Student: The binder covers a largely helical, hydrophobic surface, edged by loops and charged side chains, on a bacterial carrier domain-containing protein.

The target's sequence is: MMTDLTPAADAEARILEWLLARNPELQAIPDDMDLIESRVIDSLDFMEFVFLLEEVTGRSNLLDGVSVDAFRSLAAIRSTFLAG

The starting minibinder, of 93 residues, is: SPLENMTPAESRAWALRNVNQYIKIAEYILIIYPSDEGAGTFAEILGYLEEYRRTGDVRVLEGARDRLRELAKKYPLFGALERKVNKLIRQLN

In silico complex, binder last:
């Protein structure tokens, strides 16, 4: 199966790769996994994760109008930051 | 880039926008991870950022940068924030 290389799909692949690299015990991250409760993203990672989102989306001031719930799952991240 | 041609007033406005974002990130960390190992460190950094917002004094950001450099020796992830704060200082000077 060929990988979809749209800008949004490419950004999501970069995010998934980053998350898995920091959690080597995981082989996959389900779309609805709570990334905060599961500690896939912890307090030391959170700020770097926001900076990664800025990089892959090309956006600044990313948190304007955004609740913490936007970071709880890959599905939420996709709909909040990657949707066109 | 507007950064290269900004007036002093524009530079201050730009720095405040960035500081407000960093404050938001720190506040989110404290809400989400109130008992976590790194939470107290973000509370300390939040204090510096709030003081800068209140005073506009670049020396407060210099204090934050120096503290972040120290923290990055133990927690390398603070290096990214140190670099961002240093960029604000350079633009303001």
């Amino acid at each position: 199966m060929m990988t979809d290389l749209t800008p949004a799909a490419d950004a999501e692949a970069r995010i998934l790769e980053w998350l898995l690299a920091r959690n080597p015990e995981l082989q996959a991250i389900p779309d609805d996994m709570d990334l905060i409760e599961s500690r896939v993203i912890d307090s030391l990672d959170f700020m770097e994760f926001v900076f990664l989102l800025e990089e892959v989306t090309g956006r600044s001031n990313l948190l304007d109008g955004v609740s913490v719930d936007a970071f709880r799952s890959l599905a939420a991240i996709r709909s909040t930051f990657l949707a066109g | 880039s507007p950064l290269e041609n900004m007036t002093p007033a524009e530079s201050r406005a730009w720095a405040l926008r960035n500081v407000n974002q960093y404050i938001k990130i720190a506040e989110y960390i404290l809400i989400i991870y109130p008992s976590d190992e790194g939470a107290g460190t973000f509370a300390e950094i939040l204090g510096y950022l709030e003081e800068y917002r209140r005073t506009g004094d670049v020396r407060v950001l210099e204090g934050a940068r120096d503290r972040l450099r120290e923290l990055a020796k133990k927690y390398p992830l603070f290096g990214a924030l140190e670099r961002k704060v240093n960029k604000l200082i350079r633009q303001l000077n």

How should I read each step?

Tutor: Each step edits the template, meaning the best binder so far, and is compared with it. Every structure, and every rise, fall or tie in binding, is a computed estimate rather than a measurement.

Student: The first step is p.Tyr22Glu + p.Asp36Leu + p.Lys84Arg. Binder Tyr22 and Lys84 rest on target Phe51, while binder Asp36 forms a salt bridge with target Arg39 and hydrogen-bonds to Ser43. Is this variant predicted to bind less well?

Tutor: Yes, the prediction is far worse. No reliable bound arrangement emerges, so there are no new contacts to show which edit is responsible.

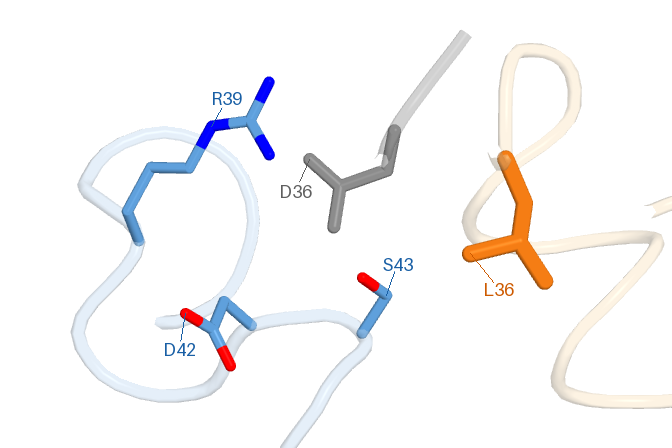
The edit p.Asp36Leu beside target Arg39, Asp42 and Ser43, with the old side chain gray, the new one orange and target residues blue. These views use one predicted model apiece and draw its polar contacts as dashes; the description keeps to bonds found in a majority of the models.

Student: In p.Leu77His + p.Lys84Trp, the leucine starts against target Leu44 and Glu48, the lysine against Phe51. Is the pair expected to enhance or reduce affinity?

Tutor: It is expected to reduce it. Binder His77 keeps both neighbours and adds hydrogen bonds to target Arg22 and Asp45, but Trp84 finds no lasting partner. The new bonds may not repay the lost packing.

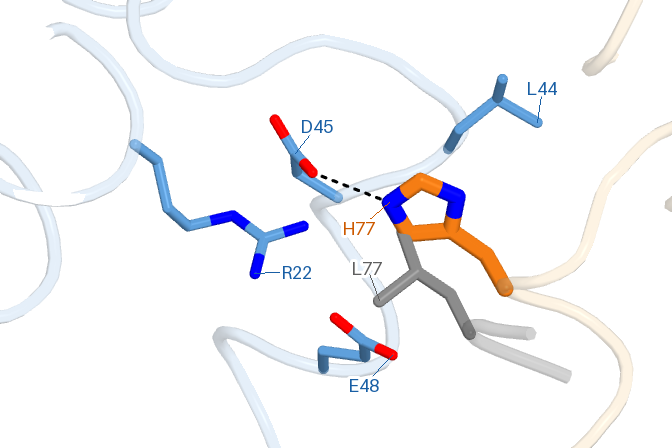
The edit p.Leu77His among target Arg22, Leu44, Asp45 and Glu48.

Student: Take p.Arg17His + p.Tyr33Val. Binder Arg17 grazes target Asn61; Tyr33, in a binder loop, contacts target Ile36, Asp42, Ser43 and Phe46 and hydrogen-bonds to the Ile41 backbone. Is this predicted to disrupt association?

Tutor: Yes, modelled association weakens. Binder His17 meets target Asn61 and bonds to the Ser60 backbone, but Val33 reaches only Ser43. Losing the broad ring is a plausible cause.

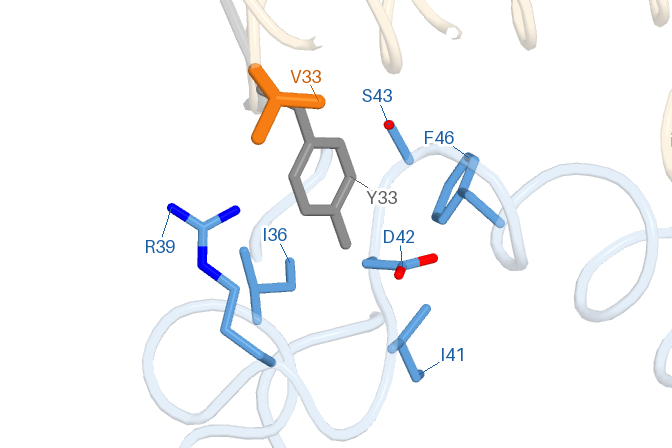
The edit p.Tyr33Val near target Ile36, Ile41, Ser43 and Phe46.

Student: What is the verdict on p.Gln21Thr + p.Tyr33Ile? It replaces that same tyrosine and a helix 1 glutamine that hydrogen-bonds to target Glu54 and the Asn61 backbone.

Tutor: Unfavourable; predicted binding drops sharply. The binder cannot be placed with confidence, perhaps because two hydrogen-bonding anchors change together.

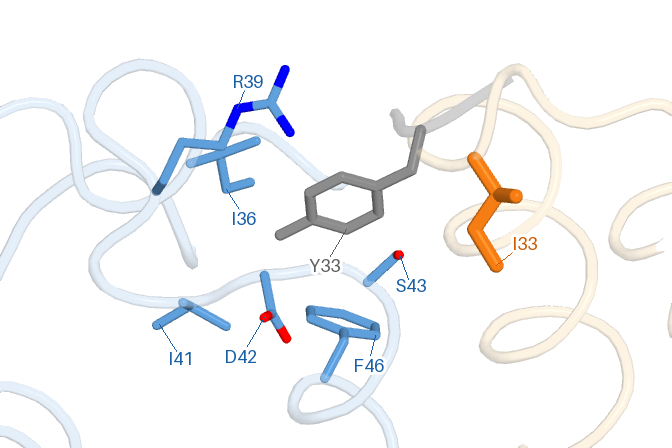
The edit p.Tyr33Ile near target Ile36, Ile41, Ser43 and Phe46.

Student: For p.Ile25Leu + p.Ala80Gly, the isoleucine touches target Phe46, Met47, Val50 and Leu63, and the alanine touches Phe51. True or false: this is expected to outperform the template.

Tutor: False, it is predicted to underperform. Binder Leu25 trades target Leu63 for Phe51, while Gly80 only brushes Glu48 and Phe51. Glycine removes a methyl group and may loosen the binder's helix 4, though neither edit is tested alone.

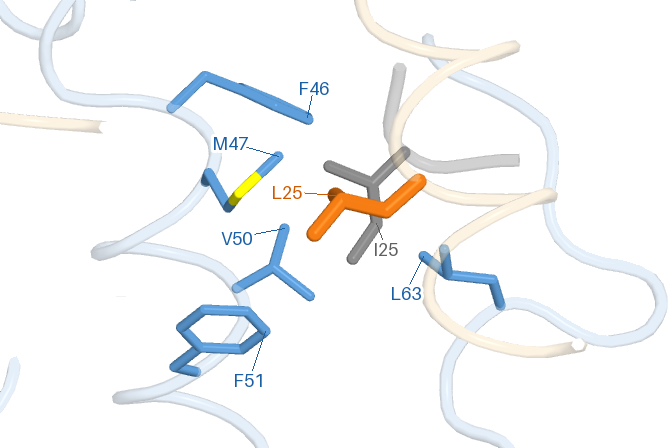
The edit p.Ile25Leu among target Phe46, Met47, Val50, Phe51 and Leu63.

Student: Is p.Lys24Gly + p.Asp36His predicted to bind less well? The lysine lies on target Leu63 and pairs with Asp64, and the aspartate engages target Arg39 and Ser43.

Tutor: Yes, much less well in the prediction. Binder Gly24 hardly reaches target Leu63, and His36 holds only Ser43. Both salt bridges disappear, which probably contributes.

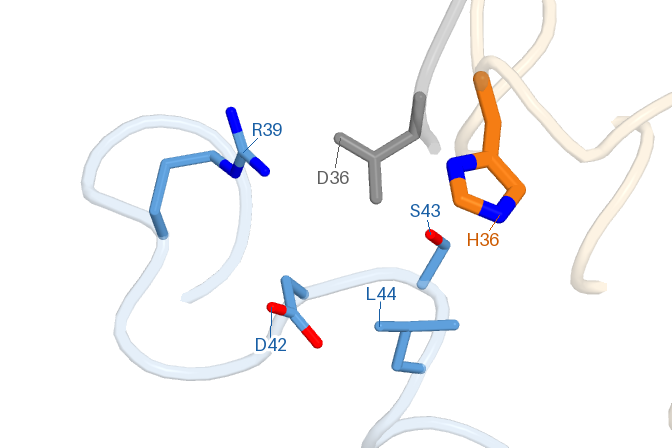
The edit p.Asp36His beside target Arg39, Asp42, Ser43 and Leu44.

Student: Is p.Leu81Arg expected to raise or lower affinity? This helix 4 leucine sits against target Met47.

Tutor: It is expected to lower it. The arginine touches target Met47 and Phe51, but binder Ala80 and Lys84 lose Phe51. A long, charged side chain seems to unsettle this hydrophobic patch.

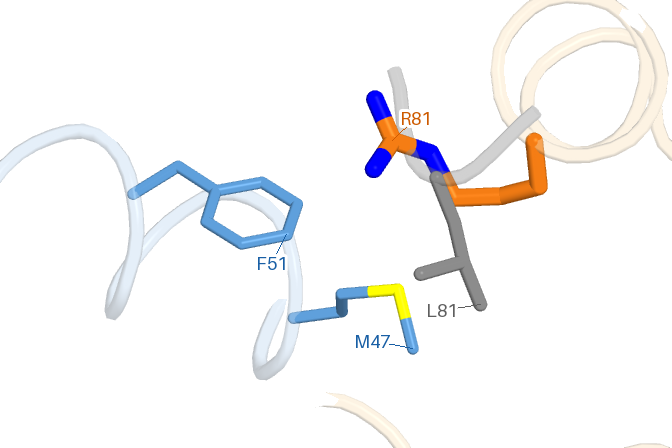
The edit p.Leu81Arg beside target Met47 and Phe51.

Student: Does p.Tyr33Gln + p.Lys84Leu disrupt the modelled association? The tyrosine spans target residues from Ile36 to Phe46, and the lysine leans on Phe51.

Tutor: Yes, computed association suffers. Binder Gln33 hydrogen-bonds to the target backbone at Ile36, Ile41 and Ser43 but misses Phe46. Binder Leu84 keeps target Phe51, while binder Ala80 loses it. Extra hydrogen bonds may be a poor substitute for an aromatic ring.

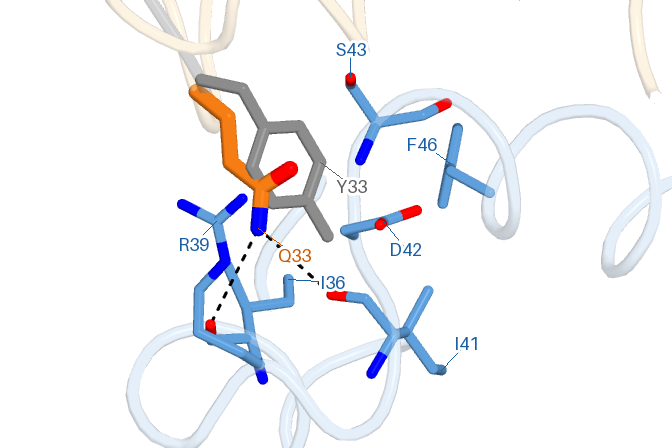
The edit p.Tyr33Gln near target Ile36, Ile41, Asp42 and Ser43.

Student: How would you judge p.Tyr75Leu, at a loop tyrosine that touches target Leu44?

Tutor: Neutral; predicted binding is about flat, and the template stays. The leucine has no stable partner, while binder Lys84 gains a salt bridge to target Glu54. The tyrosine's contact appears dispensable, or its loss is offset.

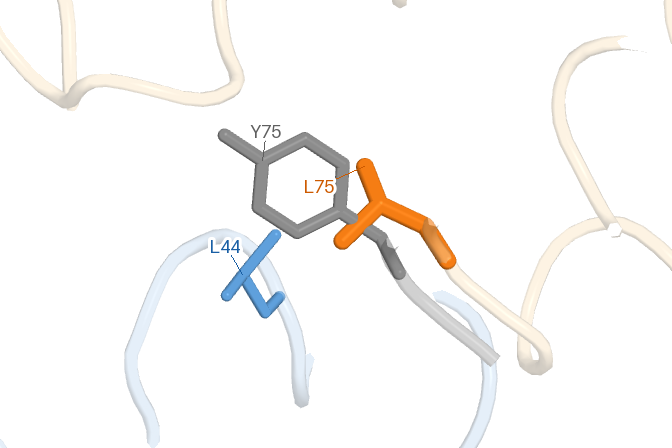
The edit p.Tyr75Leu beside target Leu44.

Student: True or false: p.Leu77Ala, at the helix 4 leucine facing target Leu44 and Glu48, is expected to outperform the template.

Tutor: True, it is predicted to bind better, and it becomes the template. Alanine keeps both contacts, and binder Phe42 and Phe78 now reach target Leu44. The smaller side chain probably lets its neighbours settle closer.

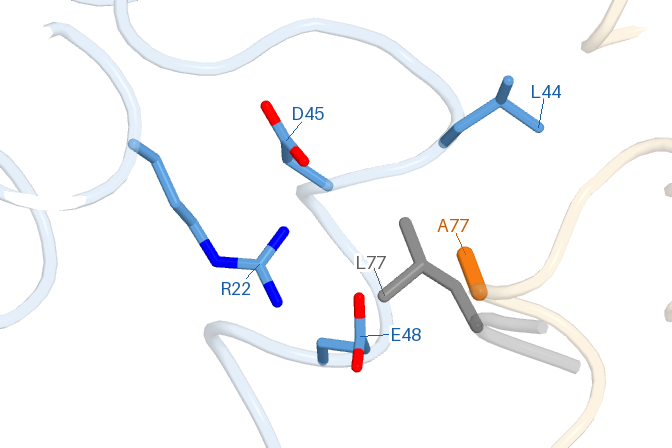
The edit p.Leu77Ala among target Arg22, Leu44, Asp45 and Glu48.

Student: Now consider p.Ile25Leu + p.Ile32Ala. In this template, binder Ile25 touches target Phe46, Met47, Val50, Phe51 and Leu63, and binder Ile32 touches target Ile36, Phe46 and Val68. Would computed binding be weaker?

Tutor: No, it is predicted to be stronger, and both edits carry forward. Leu25 gives up only target Leu63, Ala32 keeps just Ile36, and binder Gln21 gains hydrogen bonds to target Asp64 and the Leu63 backbone. Helix 1 may sit better against that loop. Since p.Ile25Leu also appears in a lower-ranked variant, the accompanying changes seem to matter.

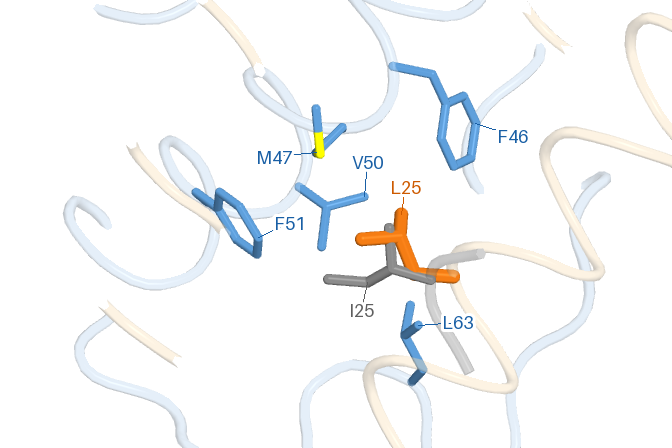
The edit p.Ile25Leu with target Phe46, Met47, Val50, Phe51 and Leu63.

Student: Is p.Gln21His expected to enhance or reduce affinity? The glutamine now touches target Asn61 and Leu63, bonding to Asp64 and the backbones of Leu62 and Leu63.

Tutor: A reduction is expected. Histidine bonds to target Glu54 and still touches Leu63, but loses the loop hydrogen bonds. Its rigid ring probably cannot mimic glutamine's flexible reach and amide group.

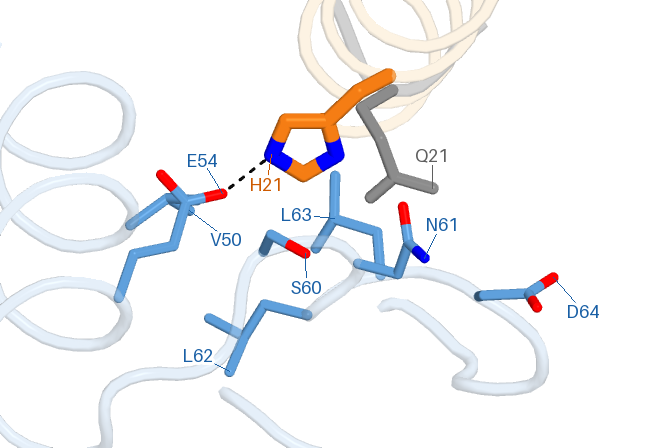
The edit p.Gln21His near target Glu54, Asn61, Leu62, Leu63 and Asp64.

Student: In p.Tyr28Phe + p.Gly38His + p.Ala39Lys, the tyrosine contacts target Phe46, Leu63, Ser67, Val68 and Phe71 and bonds to the Val66 backbone. The other two skim target Ser43. Is the predicted association disrupted?

Tutor: No, modelled association is promoted, and all three edits enter the template. Binder Phe28 keeps those neighbours, resting against Val66 without the bond. Binder His38 reaches target Leu44, while Lys39 has no persistent contact. The mostly nonpolar pocket may suit phenylalanine, but the credit cannot be divided.

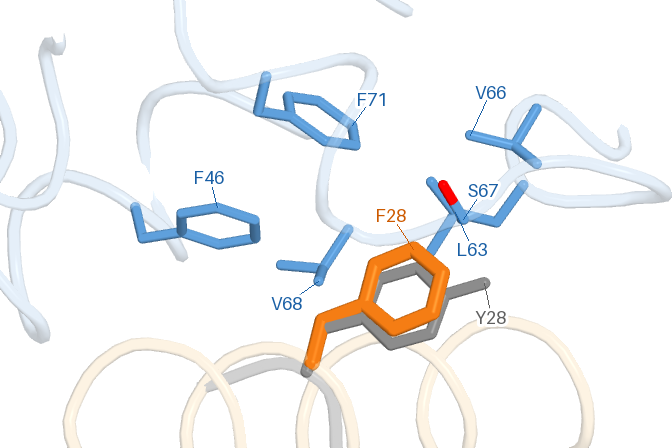
The edit p.Tyr28Phe among target Phe46, Leu63, Val66, Val68 and Phe71.

Student: What verdict goes to p.Ala32Leu + p.Tyr33Phe + p.His38Phe? The alanine touches target Ile36 and the histidine Leu44. The tyrosine now contacts target Ile36, Arg39, Ile41, Asp42, Ser43 and Phe46, retaining its backbone bond.

Tutor: Neutral; computed binding hardly moves, so the template stands. Binder Leu32 adds target Phe46 and Val68, Phe38 keeps Leu44, and Phe33 loses only Arg39 and the hydrogen bond. The ring may matter more than the hydroxyl, although added packing could mask a cost.

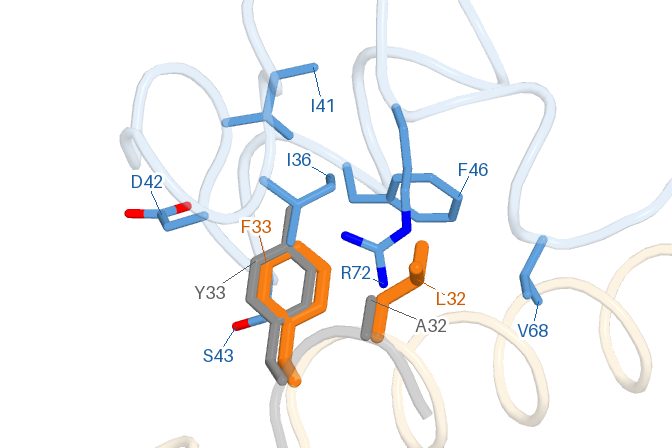
The edits p.Tyr33Phe + p.Ala32Leu near target Ile36, Ile41, Phe46 and Val68.

Student: True or false: p.Arg17Ser + p.Tyr33Leu is expected to beat the template. The arginine is just within reach of target Asn61, and the tyrosine has that same broad footprint.

Tutor: False, predicted binding falls. Binder Ser17 hydrogen-bonds to target Asn61, but Leu33 retains only Ile36 and Ser43. Hydrophobicity without a flat ring seems insufficient here.

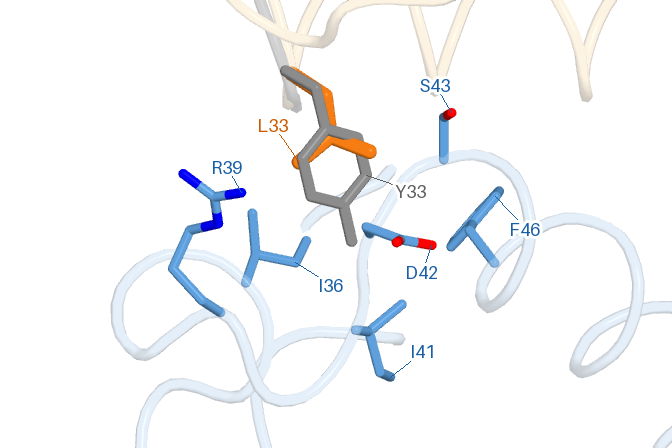
The edit p.Tyr33Leu near target Ile36, Arg39, Ser43 and Phe46.

Student: Is p.Leu25Tyr + p.Phe28Trp + p.Ala77Val expected to bind less well? The leucine covers target Phe46, Met47, Val50 and Phe51, the phenylalanine fills the pocket beside Val66, and the alanine meets Leu44 and Glu48.

Tutor: Yes, the predicted loss is large. Binder Tyr25 leaves target Phe46 and Met47 and bonds to Glu54, Trp28 loses Val66 and Ser67, and Val77 keeps its neighbours. Binder Gln21 also loses its backbone bonds, suggesting that added bulk displaces helix 1.

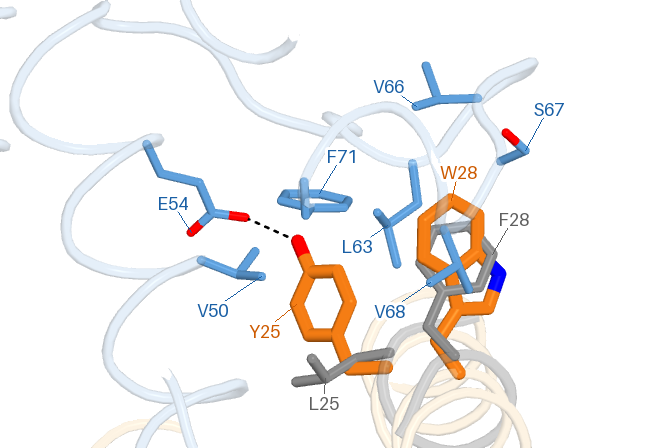
The edits p.Phe28Trp + p.Leu25Tyr near target Val50, Glu54, Leu63 and Val66.

Student: Next is p.Gln21Trp + p.Phe42Leu + p.Lys84Phe. The glutamine holds the target loop around Leu63, the helix 2 phenylalanine touches target Ser43, Leu44 and Met47, and the lysine engages Phe51 and Glu54. Is the expected effect enhancing or reducing?

Tutor: It is expected to reduce affinity greatly. Binder Trp21 leaves the loop for target Val50, Phe51 and Glu54, while binder Leu42 and Phe84 make no sustained contact. Losses at separate sites probably add up.

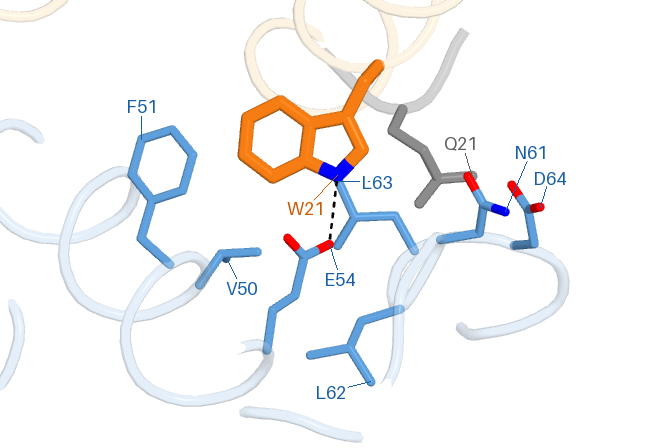
The edit p.Gln21Trp near target Val50, Phe51, Glu54 and Leu63.

Student: Is p.Lys24Met + p.Ile29Met predicted to disrupt association? The lysine touches target Leu63 and pairs with Asp64; the isoleucine meets target Ser43, Phe46 and Met47.

Tutor: Yes, severely, according to the prediction. Binder Met24 touches both partners but cannot form the salt bridge, Met29 loses target Met47, and binder Gln21 loses its bond to Asp64. Leaving that target carboxylate without these polar partners may be costly.

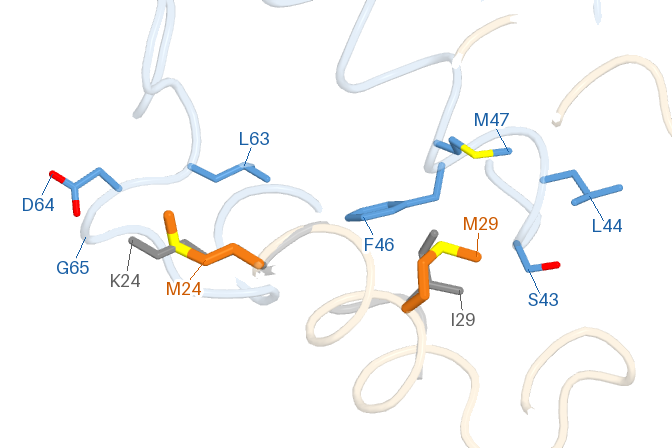
The edits p.Ile29Met + p.Lys24Met near target Phe46, Met47, Leu63 and Asp64.

Student: Which design ranks highest overall?

Tutor: The template carrying p.Ile25Leu + p.Tyr28Phe + p.Ile32Ala + p.Gly38His + p.Ala39Lys + p.Leu77Ala. It is predicted to bind far better than the start, with a confidently modelled interface.

Its sequence is: SPLENMTPAESRAWALRNVNQYIKLAEFILIAYPSDEHKGTFAEILGYLEEYRRTGDVRVLEGARDRLRELAKKYPAFGALERKVNKLIRQLN

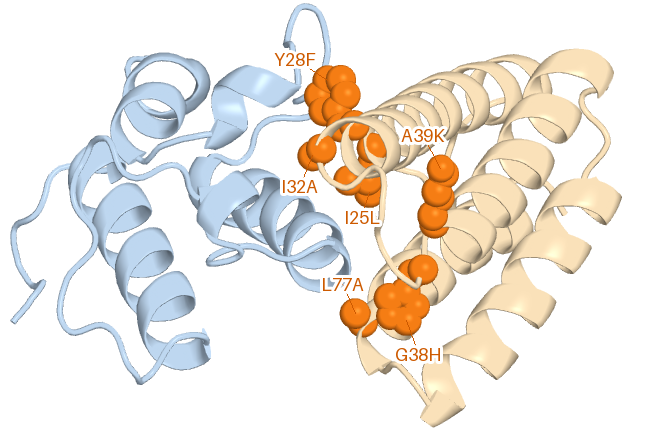
The whole final complex, with the target pale blue, the binder pale orange and side chains that differ from the start as orange spheres.

Student: What does this target want from a binder?

Tutor: The predictions favour a hydrophobic centre of moderate bulk. Binder Leu25 and Ile29 cover target Phe46 and Met47, binder Phe28 sits by target Val68 and Phe71, and binder Phe42, Phe78 and Leu81 between them cover target Leu44, Met47 and Phe51. The predictions also favour a small alanine at binder position 77 and an aromatic ring at 33, while 32, 38 and 75 look more tolerant.

At the rim, they favour binder Gln21 bonding to the target loop and Lys24 pairing with target Asp64. Binder Lys84 near target Glu54 and binder Asp36 near target Ser43 may help, though neither is tested alone.

The clearest things to avoid are arginine at binder position 81 and histidine at 21. Combined edits also argue against losing the ring at 33 or the charge at 24, placing glycine at 80, and enlarging 25, 28 and 77 together.